# Substitutions in a minibinder against a nucleotidyltransferase domain-containing protein

The target was a nucleotidyltransferase domain-containing protein from Acidobacteriota.

Target sequence: MIDICRRSDISYCALFGSYARGQADKASDVDLLVKFSKPIGWKFYGIAEDLEEMLGRKFDLATEPMLNKHIRERVLNELEVIYLEN

Starting binder sequence: SLSPNSQFYRAVAARLRENPDMSLDERKALFKEVLANHKKNPPKSRKDLGSYILAFLILKIKIEELEEEQNQ

A model of the two together, with the target as the first chain:
């Protein structure tokens, strides 16, 4: 199994959107909210590309500051947490 | 040698690769195994964390799609 976190320190990972709401189909994007324990810069975009190649689904990777303030509360209220660092 | 988590996630990957037609019920059972293993053996390395996240996503995505197909 390919280790997508080998080059980054993820401290939090959660689904949001249709997959988190149980409304997803094969056309749906996979929406992930992630937090990193330290800044990763441009490597962030490589993670989404790797996931898309491995899983055959379009991934929309976001961090909390990237969320539009008008939708942030909705996103944070629907999260399905995958991983939370202690 | 491999850590217990590395051995676990290798076994999950092999089961998925060797049975691409795994039923919805079998996928749910495997997903439950992945969640239970994560709770009991939290990842101690970036490799094991990545393996867990990937196993979670592979199973969750297919489970949701199959459940949606049953409802149509």
């Amino acid at each position: 199994m390919i280790d997508i976190c080998r080059r980054s320190d993820i401290s939090y990972c959660a689904l949001f959107g249709s997959y988190a709401r149980g409304q997803a189909d094969k056309a749906s994007d996979v929406d992930l909210l992630v937090k990193f324990s330290k800044p990763i810069g441009w490597k962030f975009y490589g993670i989404a590309e790797d996931l898309e190649e491995m899983l055959g689904r379009k991934f929309d990777l976001a961090t909390e500051p990237m969320l539009n303030k008008h939708i942030r509360e909705r996103v944070l209220n629907e999260l399905e947490v995958i991983y939370l660092e202690n | 040698s491999l850590s217990p988590n590395s051995q676990f996630y290798r076994a999950v990957a092999a089961r998925l690769r060797e049975n691409p037609d795994m039923s919805l019920d079998e996928r749910k059972a495997l997903f439950k195994e992945v969640l239970a293993n994560h709770k009991k053996n939290p990842p101690k390395s970036r490799k094991d964390l990545g393996s867990y996240i990937l196993a979670f996503l592979i199973l969750k995505i297919k489970i949701e799609e199959l459940e949606e197909e049953q409802n149509q």

Nothing here was measured: every structure and every effect on binding is a prediction.

## Step 1: Pro43 to Met, Ser51 to Arg and Lys60 to Asn

Predicted binding after these substitutions was weaker. In the starting binder, loop residue Pro43 rested on target Tyr83, Ser51 had no consistent partner, and Lys60 lay against target Leu15 while forming a salt bridge with target Glu80. Neutral Asn cannot keep that bridge, which may have mattered, but the variant could not be placed reliably and no single substitution can be blamed.

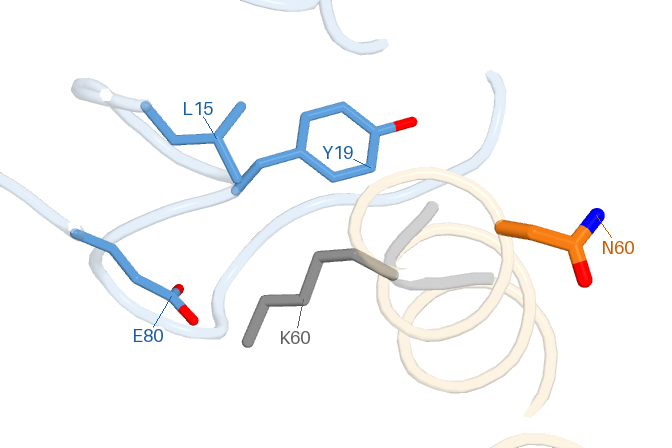
Lys60 to Asn overlaid on the earlier pose, with the old side chain gray, the new one orange, and target Leu15, Tyr19 and Glu80 blue. Each close-up shows one of several predicted models, with close polar atoms joined by dashes; the text goes by what most predictions agree on, which may be fewer bonds.

## Step 2: Leu49 to Arg, Leu57 to Tyr and Glu64 to Gln

With these swapped in, the design ended up a weaker predicted binder, with no dependable pose. Leu49 had touched target Cys5 and Tyr83, Leu57 had sat among target Leu32, Leu55 and Ile82, and Glu64 had leaned on target Tyr19. Bringing a charge and a hydroxyl into largely nonpolar surroundings was plausibly costly.

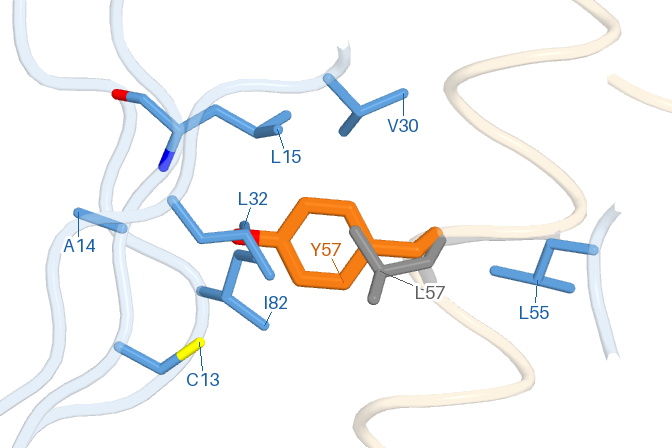
Leu57 to Tyr overlaid on the earlier pose, near target Leu32, Leu55 and Ile82.

## Step 3: Phe56 to Tyr

Phe56 to Tyr was predicted to be highly favorable for binding. This ring, on the binder's third helix, stayed against target Ile82, and the added hydroxyl hydrogen-bonded to target Glu80. That apparently outweighed the loss of contacts with target Ile4 and Cys5 and of the hydrogen bond from binder Glu65 to target Tyr19. Tyr56 was carried forward.

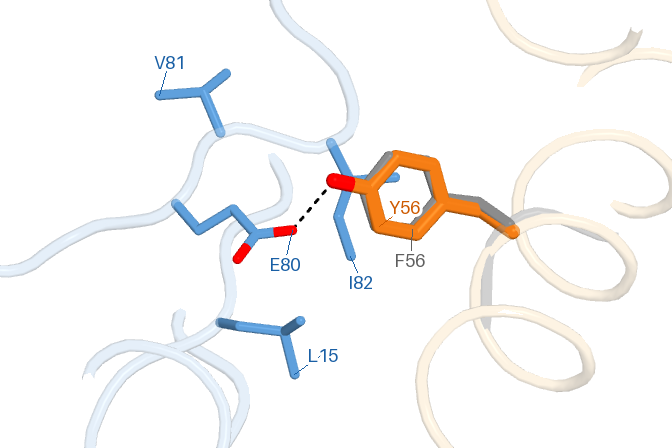
Phe56 to Tyr beside target Glu80 and Ile82.

## Step 4: Tyr52 to Phe

Introducing Tyr52 to Phe sharply decreased predicted affinity relative to the best design so far. Tyr52 had lain against target Ile82 and hydrogen-bonded to its backbone. Without the hydroxyl, the binder adopted a different pose, with Phe52 on target Met54 and Leu55. This suggests that the bond helped hold the helix in register.

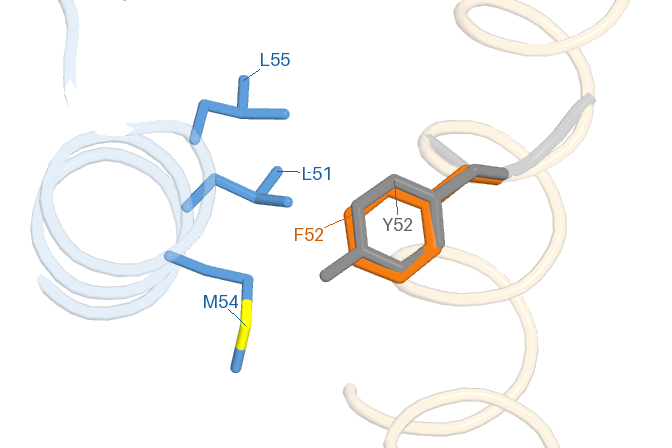
Tyr52 to Phe near target Leu51, Met54 and Leu55, with the old binder overlaid on the new pose.

## Step 5: Arg46 to Tyr

Modelled binding after Arg46 to Tyr was weaker. Arg46 had formed a salt bridge with target Asp9, despite the nearby positive charge of target Lys38. Tyr hydrogen-bonded to target Glu85 instead, and binder Tyr52 lost its bond to the target backbone. New contacts with target Tyr19 and Leu55 farther along the helix apparently did not compensate.

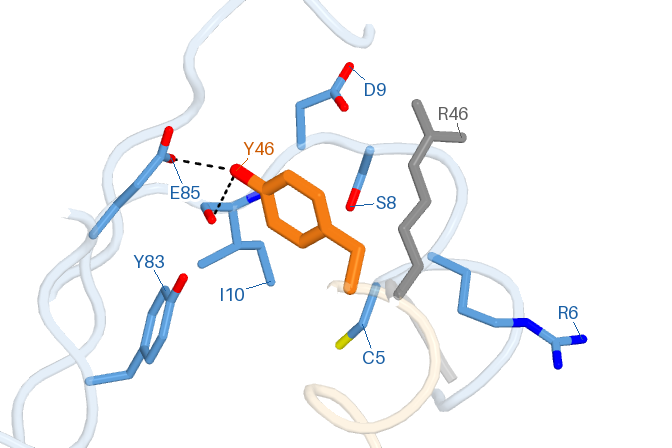
Arg46 to Tyr with target Asp9, Tyr83 and Glu85.

## Step 6: Ile61 to Lys

Swapping in Ile61 to Lys produced a much weaker predicted binder. Ile61 had nestled against target Tyr19, Val30 and Arg57, whereas Lys paired with target Asp9 in a different pose. A positive charge was probably unwelcome in the original site, which was partly hydrophobic and already bordered by an arginine.

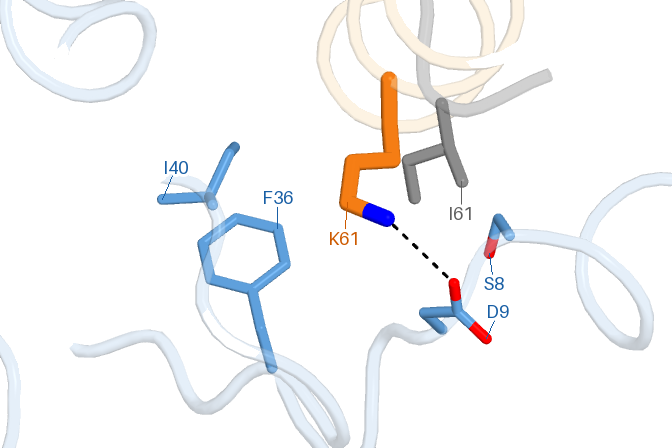
Ile61 to Lys near target Ser8 and Asp9, with the old binder overlaid on the new pose.

## Step 7: Ile53 to Val, Lys60 to Tyr and Glu65 to Gln

This combination was computed to be strongly unfavorable, and no trustworthy pose emerged. Ile53 had touched target Cys13, while Lys60 and Glu65 had formed salt bridges with target Glu80 and Arg57, respectively. Removing those charges is a reasonable explanation, although the smaller Val may have contributed.

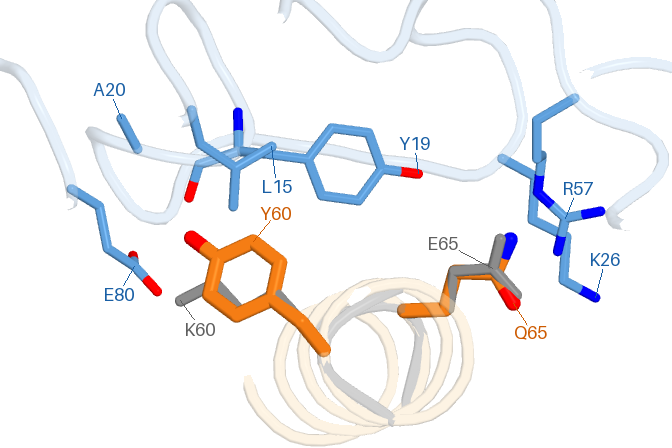
Lys60 to Tyr and Glu65 to Gln overlaid on the earlier pose, near target Lys26, Arg57 and Glu80.

## Step 8: Arg46 to His

Introducing Arg46 to His decreased the binder's predicted affinity. His settled against target Arg6 and Ser8 without the salt bridge to target Asp9, and binder Ile53 lost touch with target Cys13. Since Tyr had also given up that bridge, the reach and charge of Arg seemed to matter here.

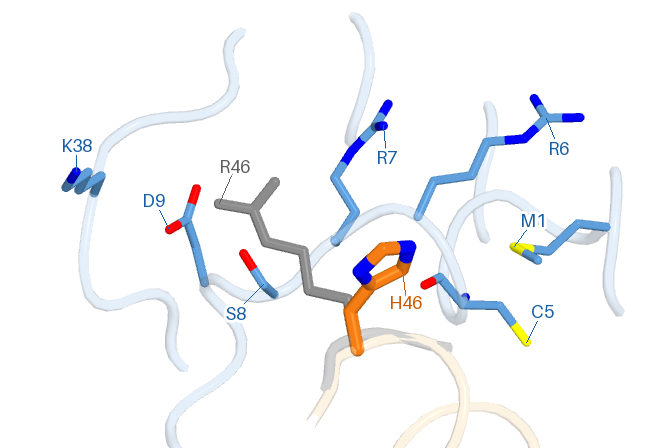
Arg46 to His with target Arg6, Ser8 and Asp9.

## Step 9: Leu57 to Trp, Glu64 to Leu and Glu68 to Phe

Predicted binding after these substitutions was much weaker, and the binder's placement was uncertain. Leu57 had fitted among target Leu32, Leu55 and Phe59, with Glu64 on target Tyr19 and Glu68 on target Asp25. Trp may have been too bulky for the leucine's site, but its effect was not isolated.

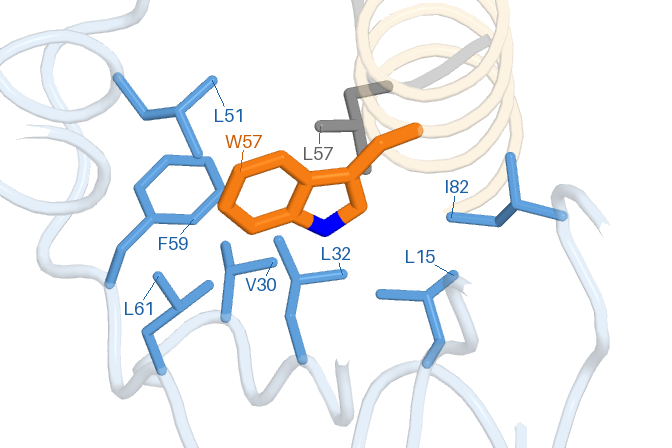
Leu57 to Trp overlaid on the earlier pose, among target Leu32, Phe59 and Ile82.

## Step 10: Glu64 to Val

With Glu64 to Val swapped in, the design ended up a far stronger predicted binder. Glu had rested on target Tyr19, and Val kept that contact while adding target Gly22 and Ala24. A compact nonpolar side chain probably suited this ring and its neighboring loop better than a carboxylate, which is costly to shield from water.

Elsewhere, binder Glu65 regained its hydrogen bond to target Tyr19 and binder Leu57 reached target Ile82, while binder Glu69 lost its salt bridge with target Lys26. Val64 joined Tyr56 in the best design so far.

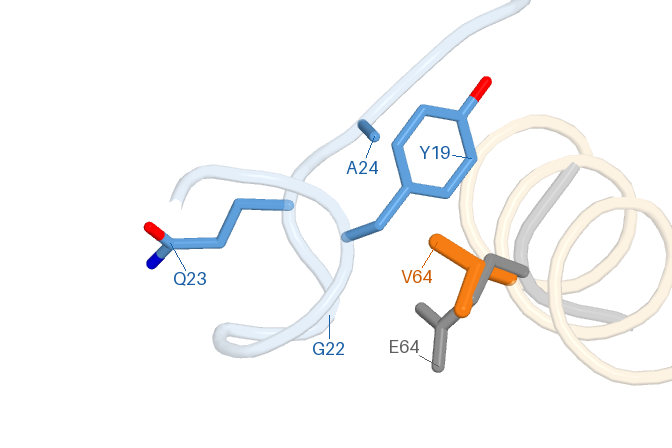
Glu64 to Val with target Tyr19, Gly22 and Ala24.

## Step 11: Lys47 to Trp, Gly50 to Ile and Tyr56 to Met

Together these were predicted to be very unfavorable. Lys47 and Gly50 had made little contact, whereas Trp47 reached target Met1 and Cys5, and Ile50 met target Ile4, Cys5 and Ser8. Met56 stayed on target Ile82 but lacked the hydrogen bond to target Glu80. Given step 3, that loss is a likely contributor.

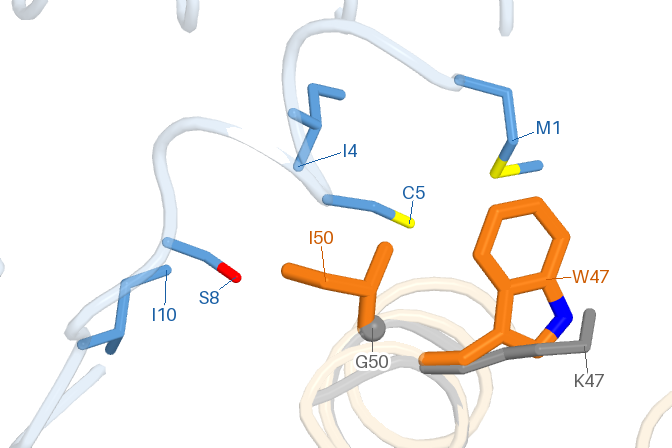
Gly50 to Ile and Lys47 to Trp with target Met1, Ile4, Cys5 and Ser8.

## Step 12: Tyr56 to Ile, Val64 to His and Glu68 to Phe

Introducing this set decreased the computed affinity. His64 hydrogen-bonded to target Glu80 and the backbone of target Tyr19, and Phe68 spread over target Gln23, Ala24 and Asp25. However, Ile56 could not bond to target Glu80, and binder His38 and Tyr52 came away from target Tyr83 and Ile82. Those losses seemingly outweighed the gains.

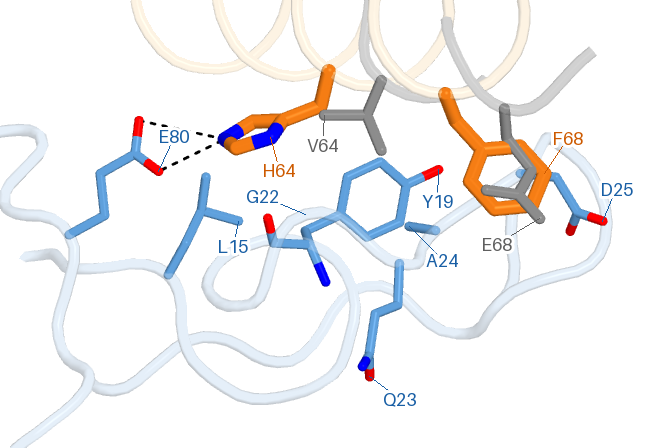
Val64 to His and Glu68 to Phe with target Tyr19, Gln23, Ala24, Asp25 and Glu80.

## Step 13: Leu35 to Val

Predicted binding after Leu35 to Val was about the same. Neither side chain at this position on the binder's second helix made lasting contact with the target, which fits the result. The substitution was not kept.

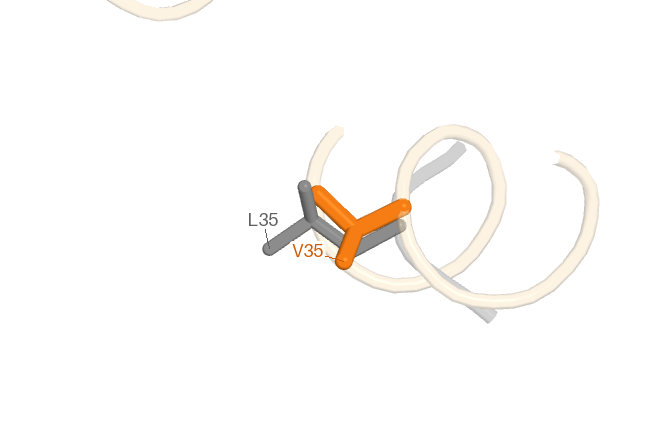
Leu35 to Val, with no target residue near enough to show.

## Step 14: Leu49 to Trp

Swapping in Leu49 to Trp left a much weaker predicted binder. Trp kept the leucine's contact with target Tyr83 and added target Glu85. Meanwhile, binder His38 lost target Tyr83, and binder Leu54 lost target Met1 and Leu55. The large ring may have made room for itself at its neighbors' expense.

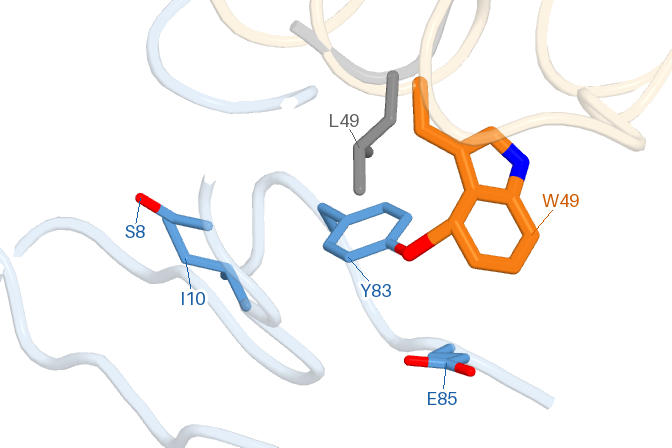
Leu49 to Trp beside target Tyr83 and Glu85.

## Step 15: Val64 to Tyr

Val64 to Tyr was modelled as strongly unfavorable. Tyr kept the valine's contacts and even hydrogen-bonded to the backbone of target Gly22, Gln23 and Ala24, so the local contacts do not explain the drop. Its bulk may have disturbed nearby residues: binder Lys60 stopped packing against target Glu80, and binder Glu65 lost its hydrogen bond to target Tyr19.

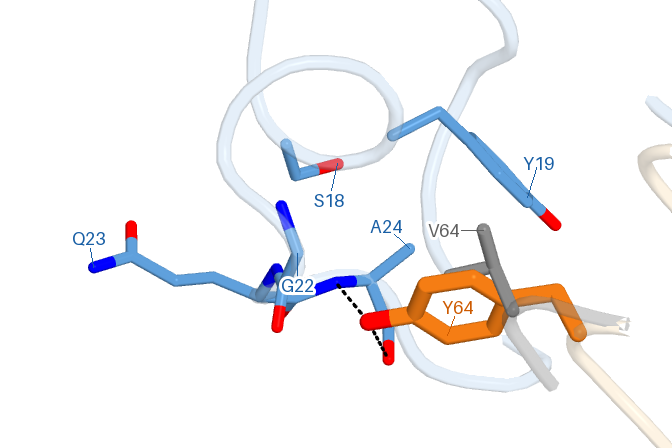
Val64 to Tyr with target Tyr19, Gly22, Gln23 and Ala24.

## Step 16: Gly50 to Met, Leu57 to Trp and Glu65 to Asp

Introducing these substitutions greatly decreased predicted affinity and left the pose unresolved. Gly50 had grazed target Ile4 and Cys5, and Leu57 had contacted target Leu32 and Ile82. Glu65 had held a hydrogen bond to target Tyr19 and a salt bridge with target Arg57. Met or Trp could have crowded the interface, and Asp may have been too short to reach those partners.

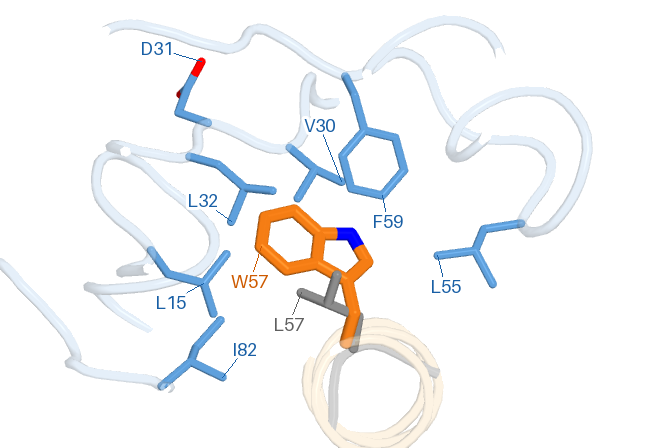
Leu57 to Trp overlaid on the earlier pose, near target Leu32, Leu55 and Ile82.

## Step 17: Glu68 to Leu

Computed binding after Glu68 to Leu was weaker. Glu had only brushed target Gly22 and Ala24, while Leu lay against target Asp25 and Lys26. As in step 12, binder His38 and Tyr52 lost their hold on target Tyr83 and Ile82, so the new packing may have tilted the helix away from more useful contacts.

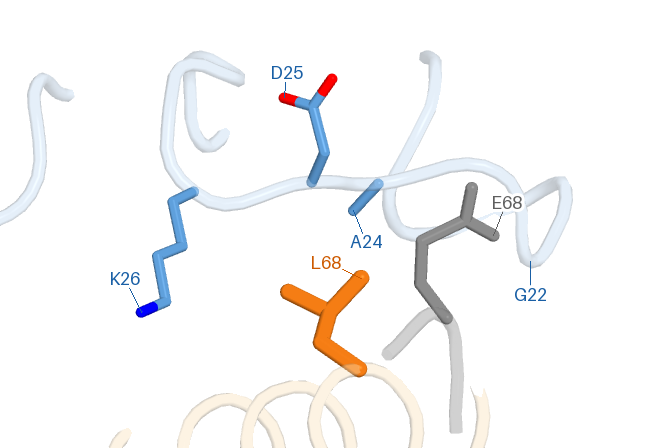
Glu68 to Leu with target Gly22, Ala24, Asp25 and Lys26.

## Step 18: Lys47 to Arg, Gly50 to Ala and Glu68 to Val

With these swapped in, the design was predicted to bind much like the best design so far. None of the old residues had made more than slight contact. Ala50 now touched target Cys5 and Val68 touched target Gln23, while Arg47 approached the like charge of target Arg6. Small effects may have cancelled, and the set was not carried forward.

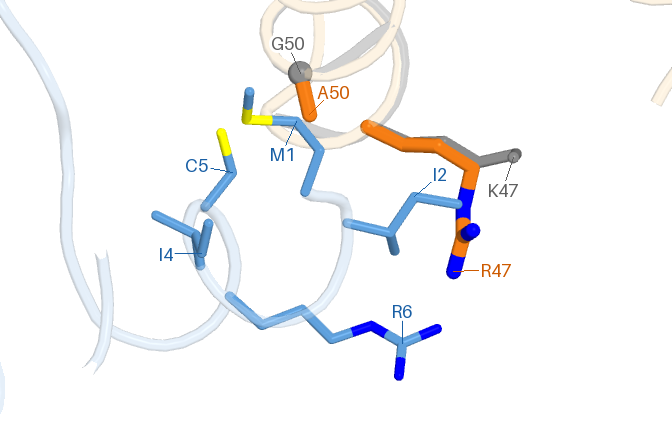
Gly50 to Ala and Lys47 to Arg with target Ile4, Cys5 and Arg6.

## Step 19: Lys47 to Arg, Ile58 to Met and Lys62 to Arg

This combination was predicted to be favorable, and it was kept. Arg47 just skimmed target Asp3, Met58 retained the isoleucine's contact with target Leu55, and Arg62 sat near the positive charge of target Lys26 as well as that of target Arg57. These contacts offer no clear explanation. The gain may have come from elsewhere, as binder Arg10, Leu49 and Leu57 picked up target Met1, Ile10 and Phe59, respectively, but no single substitution can take the credit.

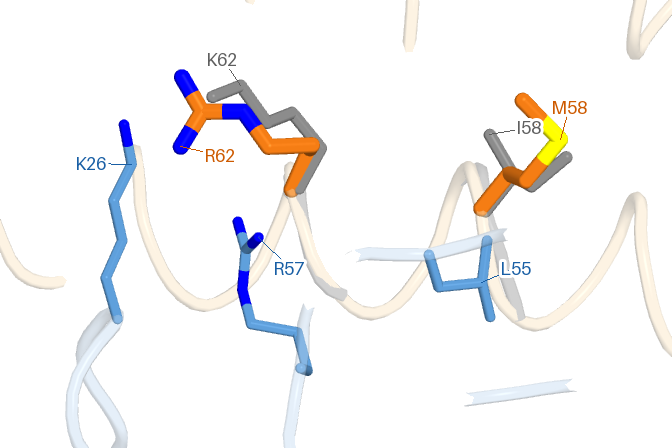
Lys62 to Arg and Ile58 to Met with target Lys26, Leu55 and Arg57.

## The final design

The best design overall came from step 19 and was predicted to bind far more strongly than the start. It carried Lys47 to Arg, Phe56 to Tyr, Ile58 to Met, Lys62 to Arg and Glu64 to Val.

Final binder sequence: SLSPNSQFYRAVAARLRENPDMSLDERKALFKEVLANHKKNPPKSRRDLGSYILAYLMLKIRIVELEEEQNQ

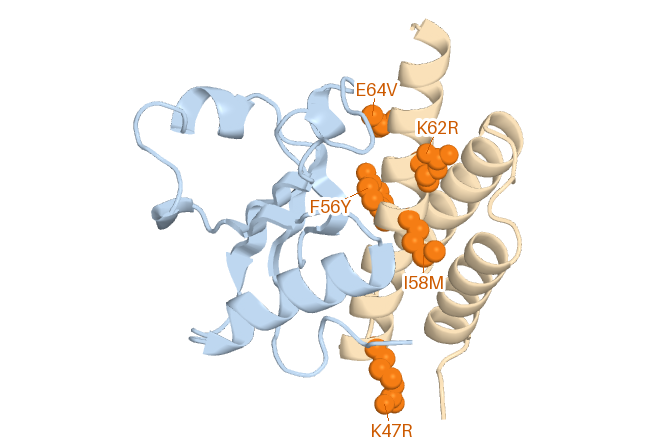
The final complex, with the target pale blue, the binder pale orange, and side chains that differ from the start as orange spheres.

## What this target wants from a binder

The predictions favored an interface carried by the binder's third helix, with aliphatic side chains at its center. Binder Leu54, Leu57 and Met58 gathered around target Leu55, while Leu49 and Ile53 met the target's N-terminal stretch and Ile61 covered target Val30. Position 64 did best with a small nonpolar residue, Val, against target Tyr19 and the adjoining loop.

Around that center, the predictions favored well-placed polar groups. The clearest were the hydroxyls of binder Tyr52 and Tyr56, bonded to the backbone of target Ile82 and to target Glu80, respectively. Binder Arg46, paired with target Asp9, beat both replacements. The salt bridges from binder Lys60 and Glu65 to target Glu80 and Arg57 also looked worth keeping, although those positions were only changed in combinations.

The substitutions to avoid, on these predictions, were Lys at binder position 61, large aromatics at 49 and 64 and probably 57, and Leu at 68. Several variants gained contacts and still lost predicted affinity, so a new side chain is best judged by what happens along the whole helix.